Interviewer: How does a binder hold a helical surface where greasy leucine, methionine and alanine side chains lie among charged ones? That is the problem posed by this glyoxalase/fosfomycin resistance/dioxygenase domain-containing protein from an Acidobacteriota bacterium.

The target sequence is: MQNLIEGLLKHFDSGTLTRRELMQGLALLAAGSATAAPAETTLQGVSINHVSILSSDIQRSGDWYTKMFNLSRLSTKEENNYMVGLGKSHLSIHPVPKGKTPGTIDHFCIGLDKFNESAVIAELKRRGANPDGLHVKDPDGLRVQLNSIDGHA

The starting design, a 94-residue minibinder, is: QDNEFYTEREERDRKAIKSIFRFLKIIKSFIKDDIDELTETDIDNFILIYKFLRRLVKNRKKISISKEDLKLLKIKLREVRKAIKELRKRLKKR

This is the structural model for those sequences.
């Protein structure tokens, strides 16, 4: 264990590993020291965690929603998105990327009961959904994210 | 003879403690520098690493560590835990 940890640091110091690769290596060692079986999931959908929309001016859009519907901003001004609280959910307002259309939905997030990220990804793979992290595409290519039911976390 | 074997164990323990401090520093700076670029997988990895490092500190009876280093290590663990919580909160809002 100690020799493996020092080997990771040596490769990081030499530039052979990036910071992300160093963290991935240490996480693998940490996971190998744990003997717990992976959690199981039924992928039980229970809510919309959030909807992400594309806006030509996120400040203007976010101020419109907060003023129009008496809602509060959840994100800070330093963040690259404007998040508006909606009950336990939120509306996430993102700048439109090049080649995309403002005033459209980028993706939405289904809140799952008893959320565990690794169990969710494993079950998505088993069901043939071809996940990219917690993101999948529906049969028409619509982007769908999965998360817990807490849209304010 | 016997002191030599104990000294080698103490040196390995000091190296391990130094490595723990270094990983905690790297995690904290990584979160701070790249907070908008880090992924859900990165958060999972940080949580695994944090729990692993905390367990190593909890088992300190089998690791030779000074009182000063232990106090500082507990402080750094709390700082990293707080940084991971903030990152998780920010990412889930995306």
């Amino acid at each position: 264990m100690q020799n493996l940890i020092e080997g990771l640091l040596k490769h990081f110091d030499s530039g052979t590993l990036t910071r992300r690769e160093l963290m991935q290596g240490l996480a693998l060692l940490a996971a190998g020291s744990a003997t717990a079986a992976p959690a199981e999931t039924t992928l039980q959908g229970v809510s919309i965690n959030h909807v992400s929309i594309l806006s030509s001016d996120i400040q203007r859009s976010g101020d419109w929603y907060t003023k129009m519907f008496n809602l509060s901003r959840l994100s800070t001004k330093e963040e690259n998105n404007y998040m508006v609280g909606l009950g336990k959910s939120h509306l996430s307002i993102h700048p439109v990327p090049k080649g995309k259309t403002p005033g459209t939905i980028d993706h939405f997030c289904i809140g799952l009961d008893k959320f565990n990220e690794s169990a969710v990804i494993a079950e998505l793979k088993r069901r043939g959904a071809n996940p990219d992290g917690l993101h999948v595409k529906d049969p028409d290519g619509l982007r769908v994210q999965l998360n817990s039911i807490d849209g304010h976390a | 003879q016997d002191n030599e074997f104990y000294t080698e164990r103490e040196e390995r323990d000091r190296k391990a403690i130094k490595s723990i401090f270094r990983f905690l520093k790297i995690i904290k700076s990584f979160i701070k520098d790249d907070i908008d670029e880090l992924t859900e997988t990165d958060i999972d990895n940080f949580i695994l690493i944090y729990k692993f490092l905390r367990r190593l500190v909890k088992n300190r009876k089998k690791i030779s560590i000074s009182k000063e280093d232990l106090k500082l290590l507990k402080i750094k663990l709390r700082e990293v835990r707080k940084a991971i919580k903030e990152l998780r909160k920010r990412l889930k809002k995306r």

Designer: Its first two helices face the target's N-terminal helices. Every structure and binding outcome here comes from a prediction model, not from measurement. Each mutant carries changes in the binder and is compared with the parent sequence, the best design up to that point.

Interviewer: Take D34A+R88Y. Loop residue D34 forms a salt bridge with target R19, while R88 in helix 3 has no lasting contact. What's the binding verdict?

Designer: Indifferent: no real change is predicted, so the parent sequence stays. The binder repositions, and neither new residue holds the target. The bridge seems dispensable, perhaps because binder D33 also pairs with that arginine in the parent.

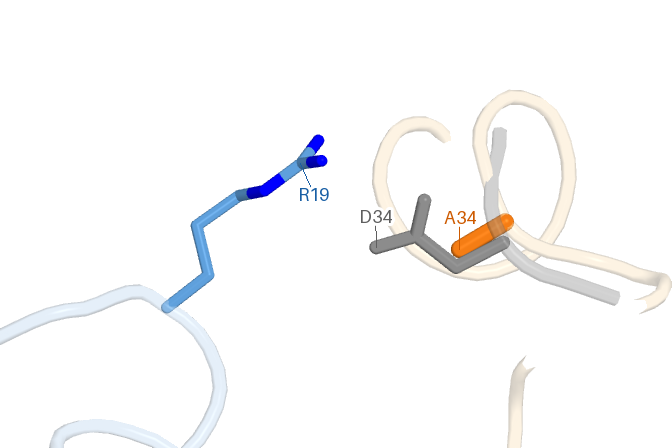
D34A near target R19, with the old side chain gray, the new one orange and target residues blue. Each close-up shows one of several predicted models, with close polar atoms joined by dashes; the description keeps to bonds found in a majority of the models.

Interviewer: In helix 1, R22 lies against target L9 and pairs with target D13, and I27 meets target M23. Would you keep R22I+I27L or drop it?

Designer: Drop it; predicted binding suffers. No reliable bound arrangement emerges. Isoleucine cannot form the salt bridge, a plausible cost, though the reshaped side chain at 27 may contribute.

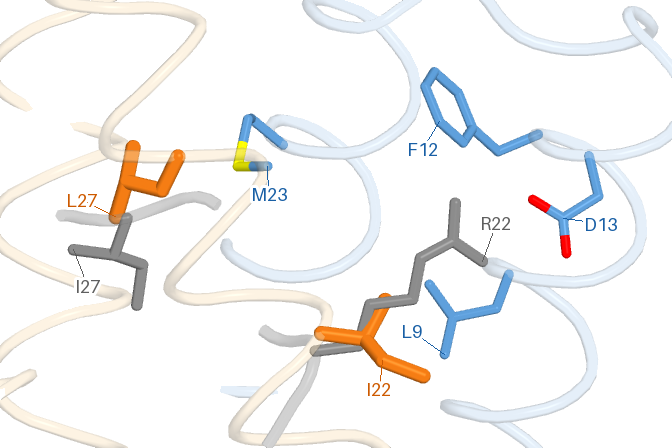
R22I+I27L with target L9, F12, D13 and M23.

Interviewer: I26 in helix 1 touches target F12, R19 and M23, and I49 in helix 2 touches target M23, L26 and A27. Is I26V+I49R worth pursuing?

Designer: No, it is predicted to bind far worse, and its placement is uncertain. Valine shortens one hydrophobic contact while arginine brings charge into another. I suspect the charge, but the two aren't separated.

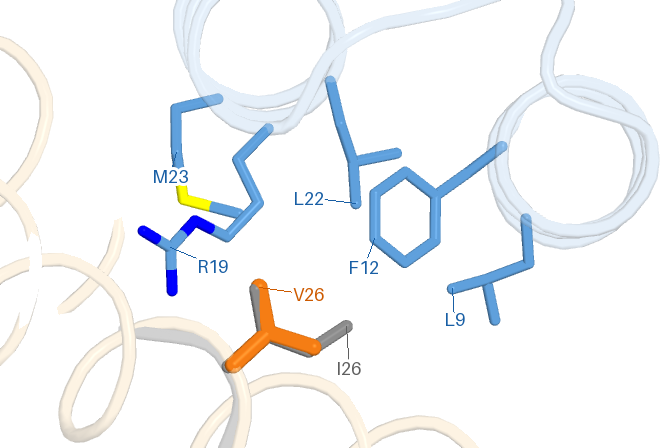
I26V laid onto the parent's pose, with target L9, F12, R19, L22 and M23.

Interviewer: E40 and D44 in helix 2 have no steady partner on the target. Would E40Q+D44Q hurt the binder's grip?

Designer: No, modelled binding holds steady, and the parent sequence remains. The binder moves, but neither glutamine finds a lasting contact, so these charges appear unnecessary for binding.

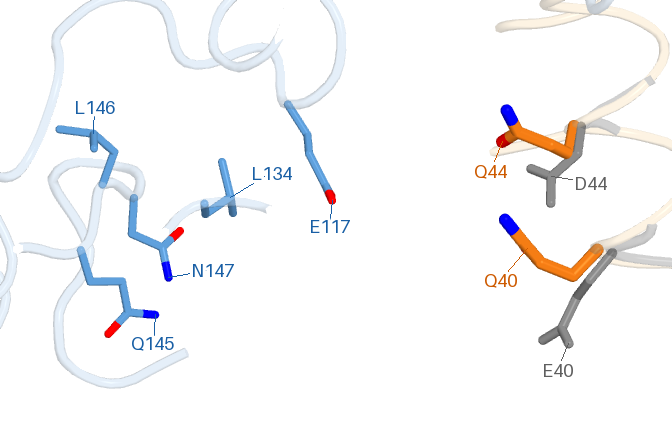
E40Q+D44Q with target E117, L134, Q145, L146 and N147.

Interviewer: In helix 1, R12 makes a backbone hydrogen bond with target Q2, and S29 grazes target R19. How does R12L+S29Q compare with the parent sequence?

Designer: It probably matches it in predicted binding and isn't adopted. L12 loses the bond, Q29 still only grazes, and binder F23 leaves target M23 as the binder resettles. Neither lost contact looks essential.

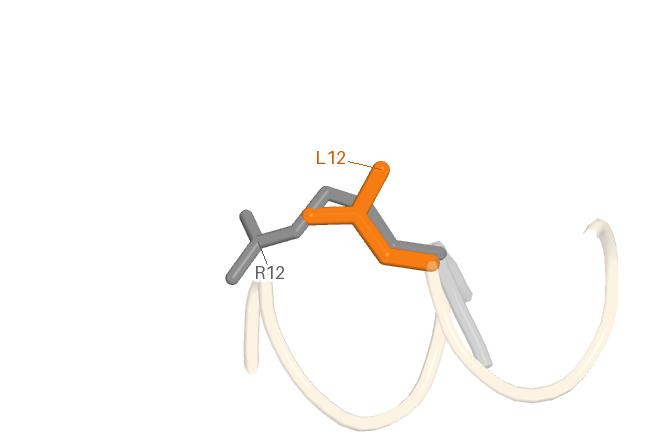
R12L with the old binder laid onto the new pose and no target residue close enough to draw.

Interviewer: F30 in helix 1 rests against target R19, R20 and M23, while L48 in helix 2 skims target A27, A30 and A31. What's the verdict on F30D+L48F?

Designer: Unfavorable: much weaker predicted binding, with no trustworthy pose. Aspartate might seem suited to arginines, but their stems are hydrocarbon, and it cannot cover them or the methionine as a ring does. The bulkier residue at 48 could also interfere.

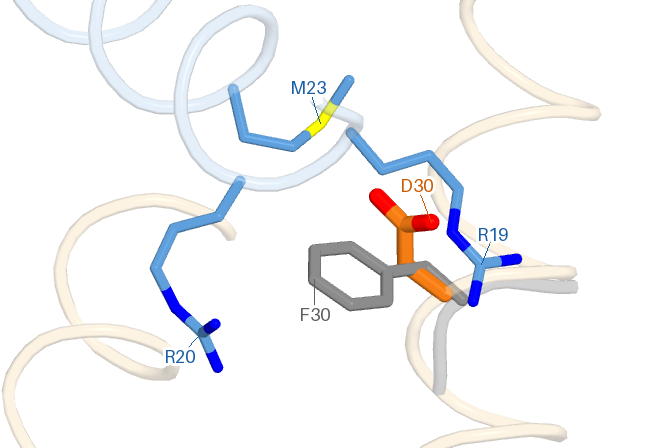
F30D laid onto the parent's pose, with target R19, R20 and M23.

Interviewer: N45 in helix 2 sits against target A27, and the terminal R94 has no steady contact. Keep or drop N45D+R94L?

Designer: Drop it; computed binding suffers. The binder shifts, yet D45 still meets that alanine and L94 stays free, so the contacts don't explain the loss. A charge beside a nonpolar surface may be costly.

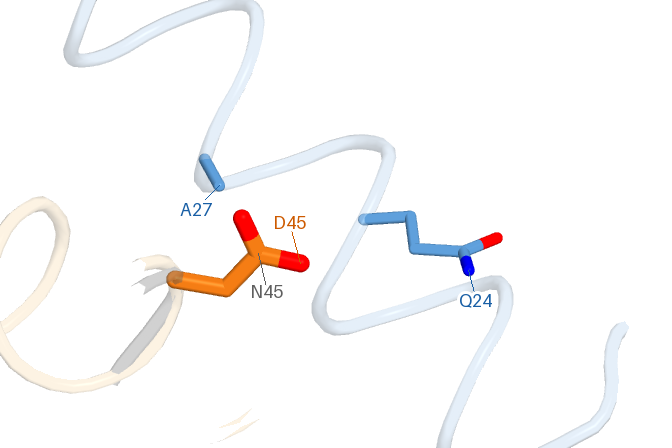
N45D with target Q24 and A27, the old binder laid onto the new pose.

Interviewer: Return to F30, against target R19, R20 and M23, and L48, skimming the target's alanines. Is F30T+L48M worth pursuing?

Designer: No, predicted binding is far worse, without a dependable placement. Threonine, like aspartate, is small and polar, which suggests position 30 needs hydrophobic bulk. Both mutants also alter 48, however, so that remains an inference.

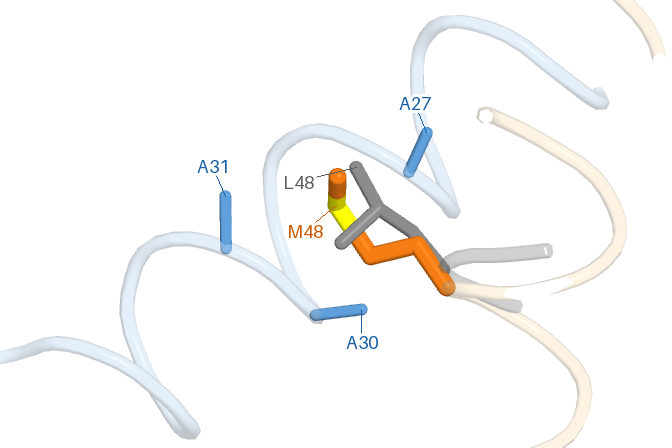
L48M with target A27, A30 and A31.

Interviewer: L48 only skims those alanines, and K93 in helix 3 has no steady contact. Would L48I+K93Y hurt the grip?

Designer: No, predicted binding should hold steady, so the parent sequence stands. In an altered pose, I48 settles against target A27 and Y93 brushes target M83 and H94, while binder F52 loses target M1. The gains and the loss may cancel.

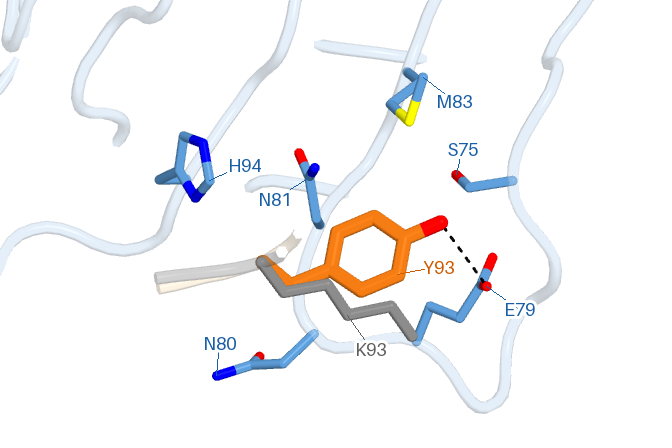
K93Y with target residues including M83 and H94, the old binder laid onto the new pose.

Interviewer: K15 in helix 1 lightly touches target Q2 and E6, and N59 in helix 2 has no lasting contact. Evaluate K15R+N59D against the parent.

Designer: It is predicted to outperform it and becomes the parent sequence. The binder adjusts, and R15 lies against target E6 and forms a salt bridge with it. Arginine's broad guanidinium group suits a carboxylate, making it the likelier contributor. D59 makes no steady contact, though an indirect effect is possible.

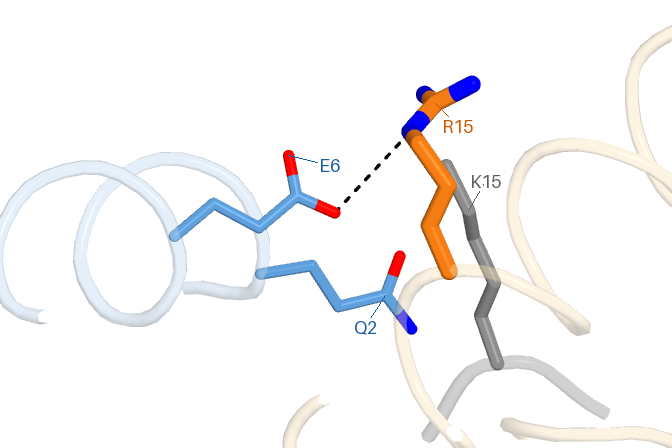
K15R with target Q2 and E6.

Interviewer: In this parent, A16 in helix 1 meets target Q2, and F52 in helix 2 covers target M1, I5, L26, A30 and S33. What's the verdict on A16G+F52E?

Designer: Unfavorable: far weaker binding is predicted. The binder moves, and G16 merely grazes target Q2 and E6. E52 keeps target M1 and A30 and hydrogen bonds to target S33, but loses target I5 and L26. One polar bond probably cannot repay putting charge in a greasy patch, and glycine may loosen the helix.

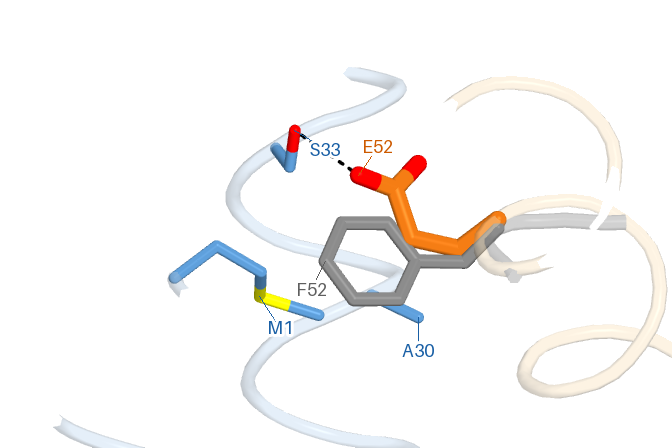
F52E with target M1, A30 and S33, the old binder laid onto the new pose.

Interviewer: F30 still lies against target R19, R20 and M23, and K93 remains free. Keep or drop F30L+K93H?

Designer: Either way; predicted binding doesn't shift, and the parent stays. L30 retains only target R19, and H93 has no steady partner. In the adjusted pose, binder S19 hydrogen bonds to target Q2, binder S29 does so to target R19, and binder D33 leans on that arginine. A ring seems optional at 30, perhaps with these neighbors compensating.

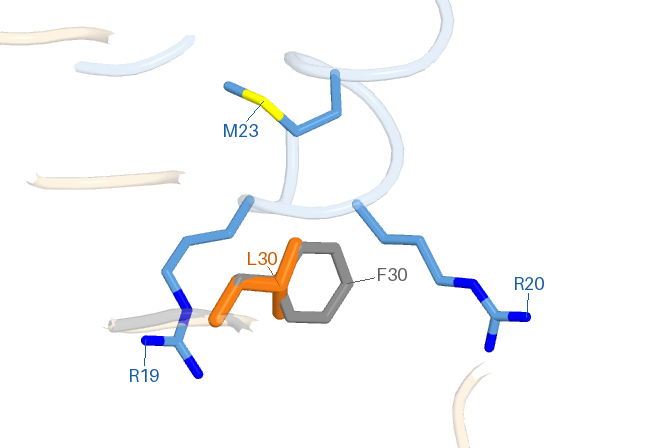
F30L with target R19, R20 and M23, the old binder laid onto the new pose.

Interviewer: Loop residue L38 just reaches target R20, and F46 in helix 2 presses against target M23. Is L38Y+F46L worth pursuing?

Designer: No, it is expected to bind far worse, and the complex is poorly defined. Aromatic rings pair well with methionine, and leucine may leave a gap there. Tyrosine could also crowd the loop.

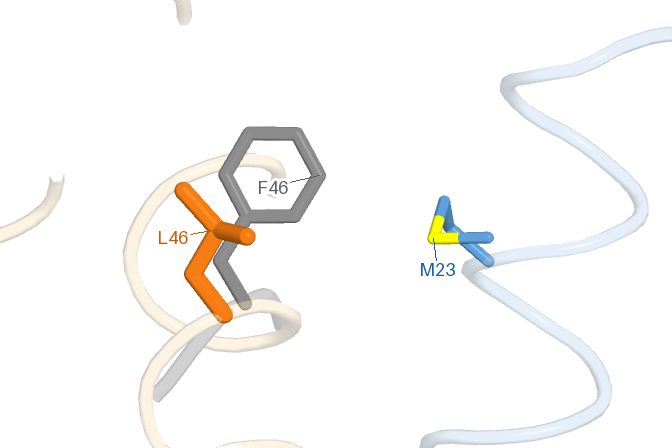
F46L laid onto the parent's pose, with target M23.

Interviewer: E40 has no steady contact, and L48 brushes target A27 and A30. Would E40L+L48W hurt the grip?

Designer: Yes, it would weaken predicted binding. L40 stays free, and W48 only brushes target A30. The contacts explain little, but phenylalanine, methionine and tryptophan at 48 all appear in weaker mutants, whereas isoleucine is tolerated. That position may prefer a compact side chain.

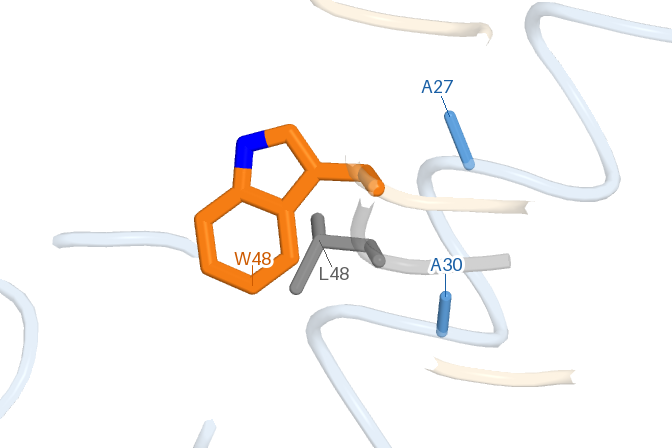
L48W with target A27 and A30.

Interviewer: F23 in helix 1 spans target I5, L9, L22, M23 and L26, while K61 in helix 2 has no lasting contact. How does F23I+K61I compare?

Designer: It is predicted to outperform the parent by a wide margin and becomes the new parent sequence. I23 touches only target L26, and I61 has no steady partner. As the binder reseats, its R15 gains a backbone hydrogen bond with target Q2 and a hydrogen bond to target N3, and its S19 bonds to target Q2. A smaller residue at 23 may let helix 1 sit better, although the change at 61 could share the credit.

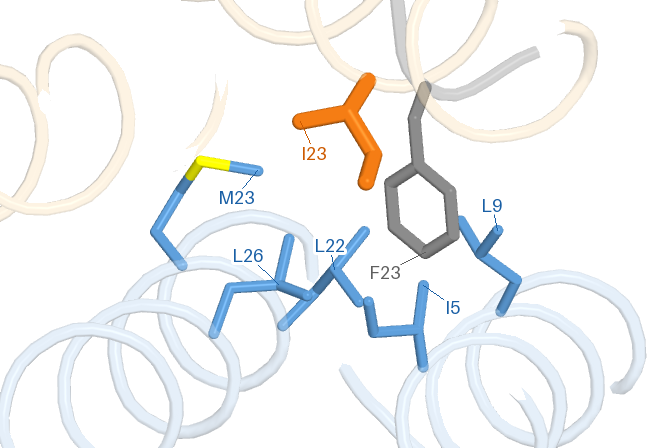
F23I with target I5, L9, L22, M23 and L26.

Interviewer: R22 still meets target L9 and D13, and I26 now touches target F12, R19, L22 and M23. What's the verdict on R22L+I26D?

Designer: Unfavorable: weaker predicted binding. Binder L22 loses the salt bridge and hardly reaches target L9, while D26 only skims target L9, F12, L22 and M23. Binder I23 gains target L9, but binder L48 loses its hold on target A27. Losing an ion pair and placing a carboxylate among hydrophobic residues probably both cost something.

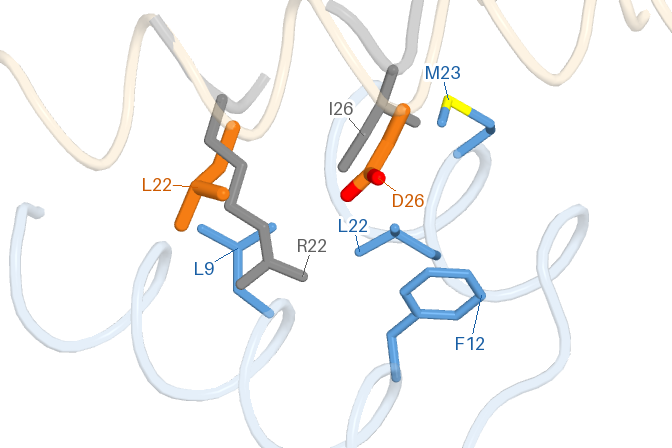
R22L+I26D with target L9, F12, L22 and M23, the old binder laid onto the new pose.

Interviewer: R22 has those same partners, and F52 covers target M1, I5, A30 and S33. Keep or drop R22K+F52M?

Designer: Either way; modelled binding is about level, so the parent remains. K22 preserves both contacts, including the salt bridge, and M52 retains target I5 and A30. Binder A16 gains target Q2 and binder I23 gains target L9, while binder R15 loses its hydrogen bonds to target Q2 and N3. Keeping positive charge at 22 and hydrophobicity at 52 appears sufficient.

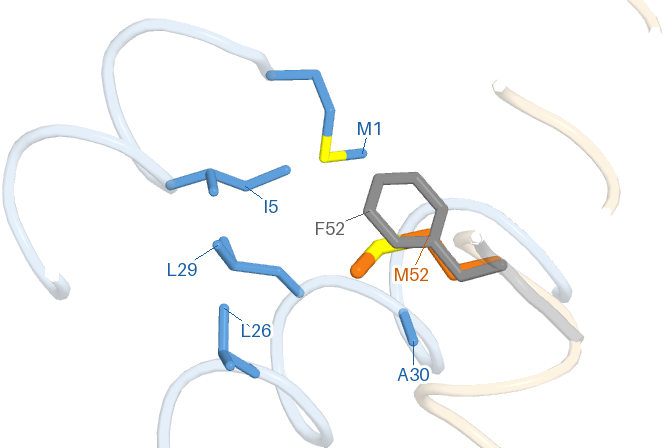
F52M with target M1, I5, L26, L29 and A30, the old binder laid onto the new pose.

Interviewer: F30 rests on target R19, R20 and M23, and D33 in helix 1 pairs with target R19. Is F30W+D33E worth pursuing?

Designer: Not for binding; the prediction is essentially unchanged, and the parent stays. W30 covers both arginines but not the methionine, and E33 loses the bridge. The binder shifts so that its D34 leans on target R19, while its E37 pairs with that arginine and makes a backbone hydrogen bond with target R20. Binder I26 loses target R19 and L22, and binder L48 loses target A27. Nearby acids seem able to substitute for each other.

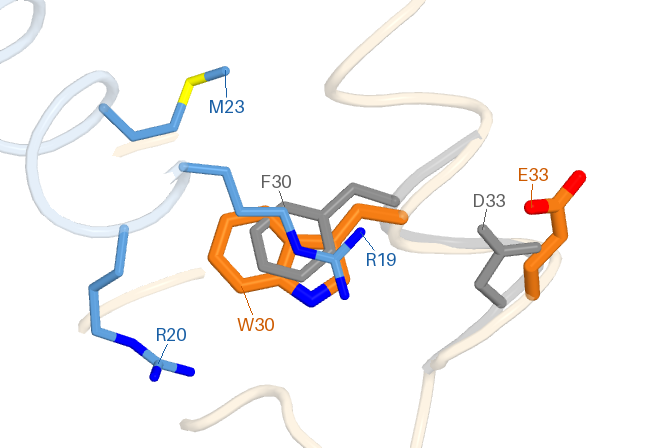
F30W+D33E with target R19, R20 and M23, the old binder laid onto the new pose.

Interviewer: Which design comes out best overall?

Designer: The one carrying K15R+F23I+N59D+K61I. It is predicted to bind far better than the starting design, with a confidently modelled interface.

Its sequence is: QDNEFYTEREERDRRAIKSIFRILKIIKSFIKDDIDELTETDIDNFILIYKFLRRLVKDRIKISISKEDLKLLKIKLREVRKAIKELRKRLKKR

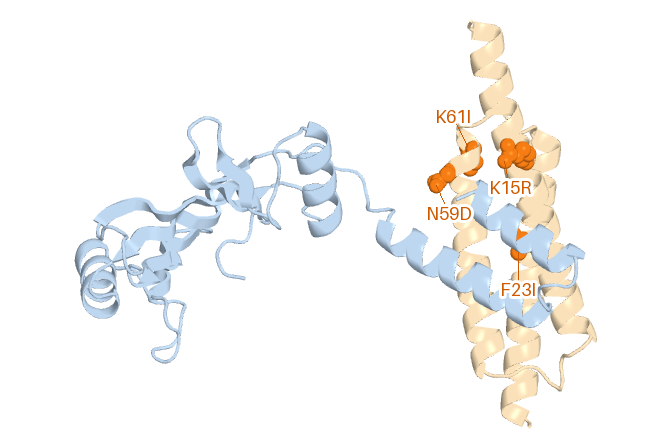
The final complex, with the target pale blue, the binder pale orange and side chains that differ from the start as orange spheres.

Interviewer: So what does this target want from a binder?

Designer: The predictions favor a hydrophobic center with matched charges around it, although paired changes leave individual credit uncertain. Binder I26, I27, F46 and I49 gather around target M23, and isoleucine at 23 meets target L26. Position 30 favors a sizeable hydrophobic residue, whether phenylalanine, leucine or tryptophan. Position 52 accepts phenylalanine or methionine, and 48 does best with leucine or isoleucine.

At the edges, they favor arginine at binder position 15 for target E6, and arginine or lysine at 22 for target D13. Binder D33 and D34 pair with target R19, though either seems replaceable, and binder D42 pairs with target R20. Avoid charge at binder positions 26, 45, 49 and 52, small polar residues at 30, a smaller side chain at 46, a larger one at 48, and losing the positive charge at 22.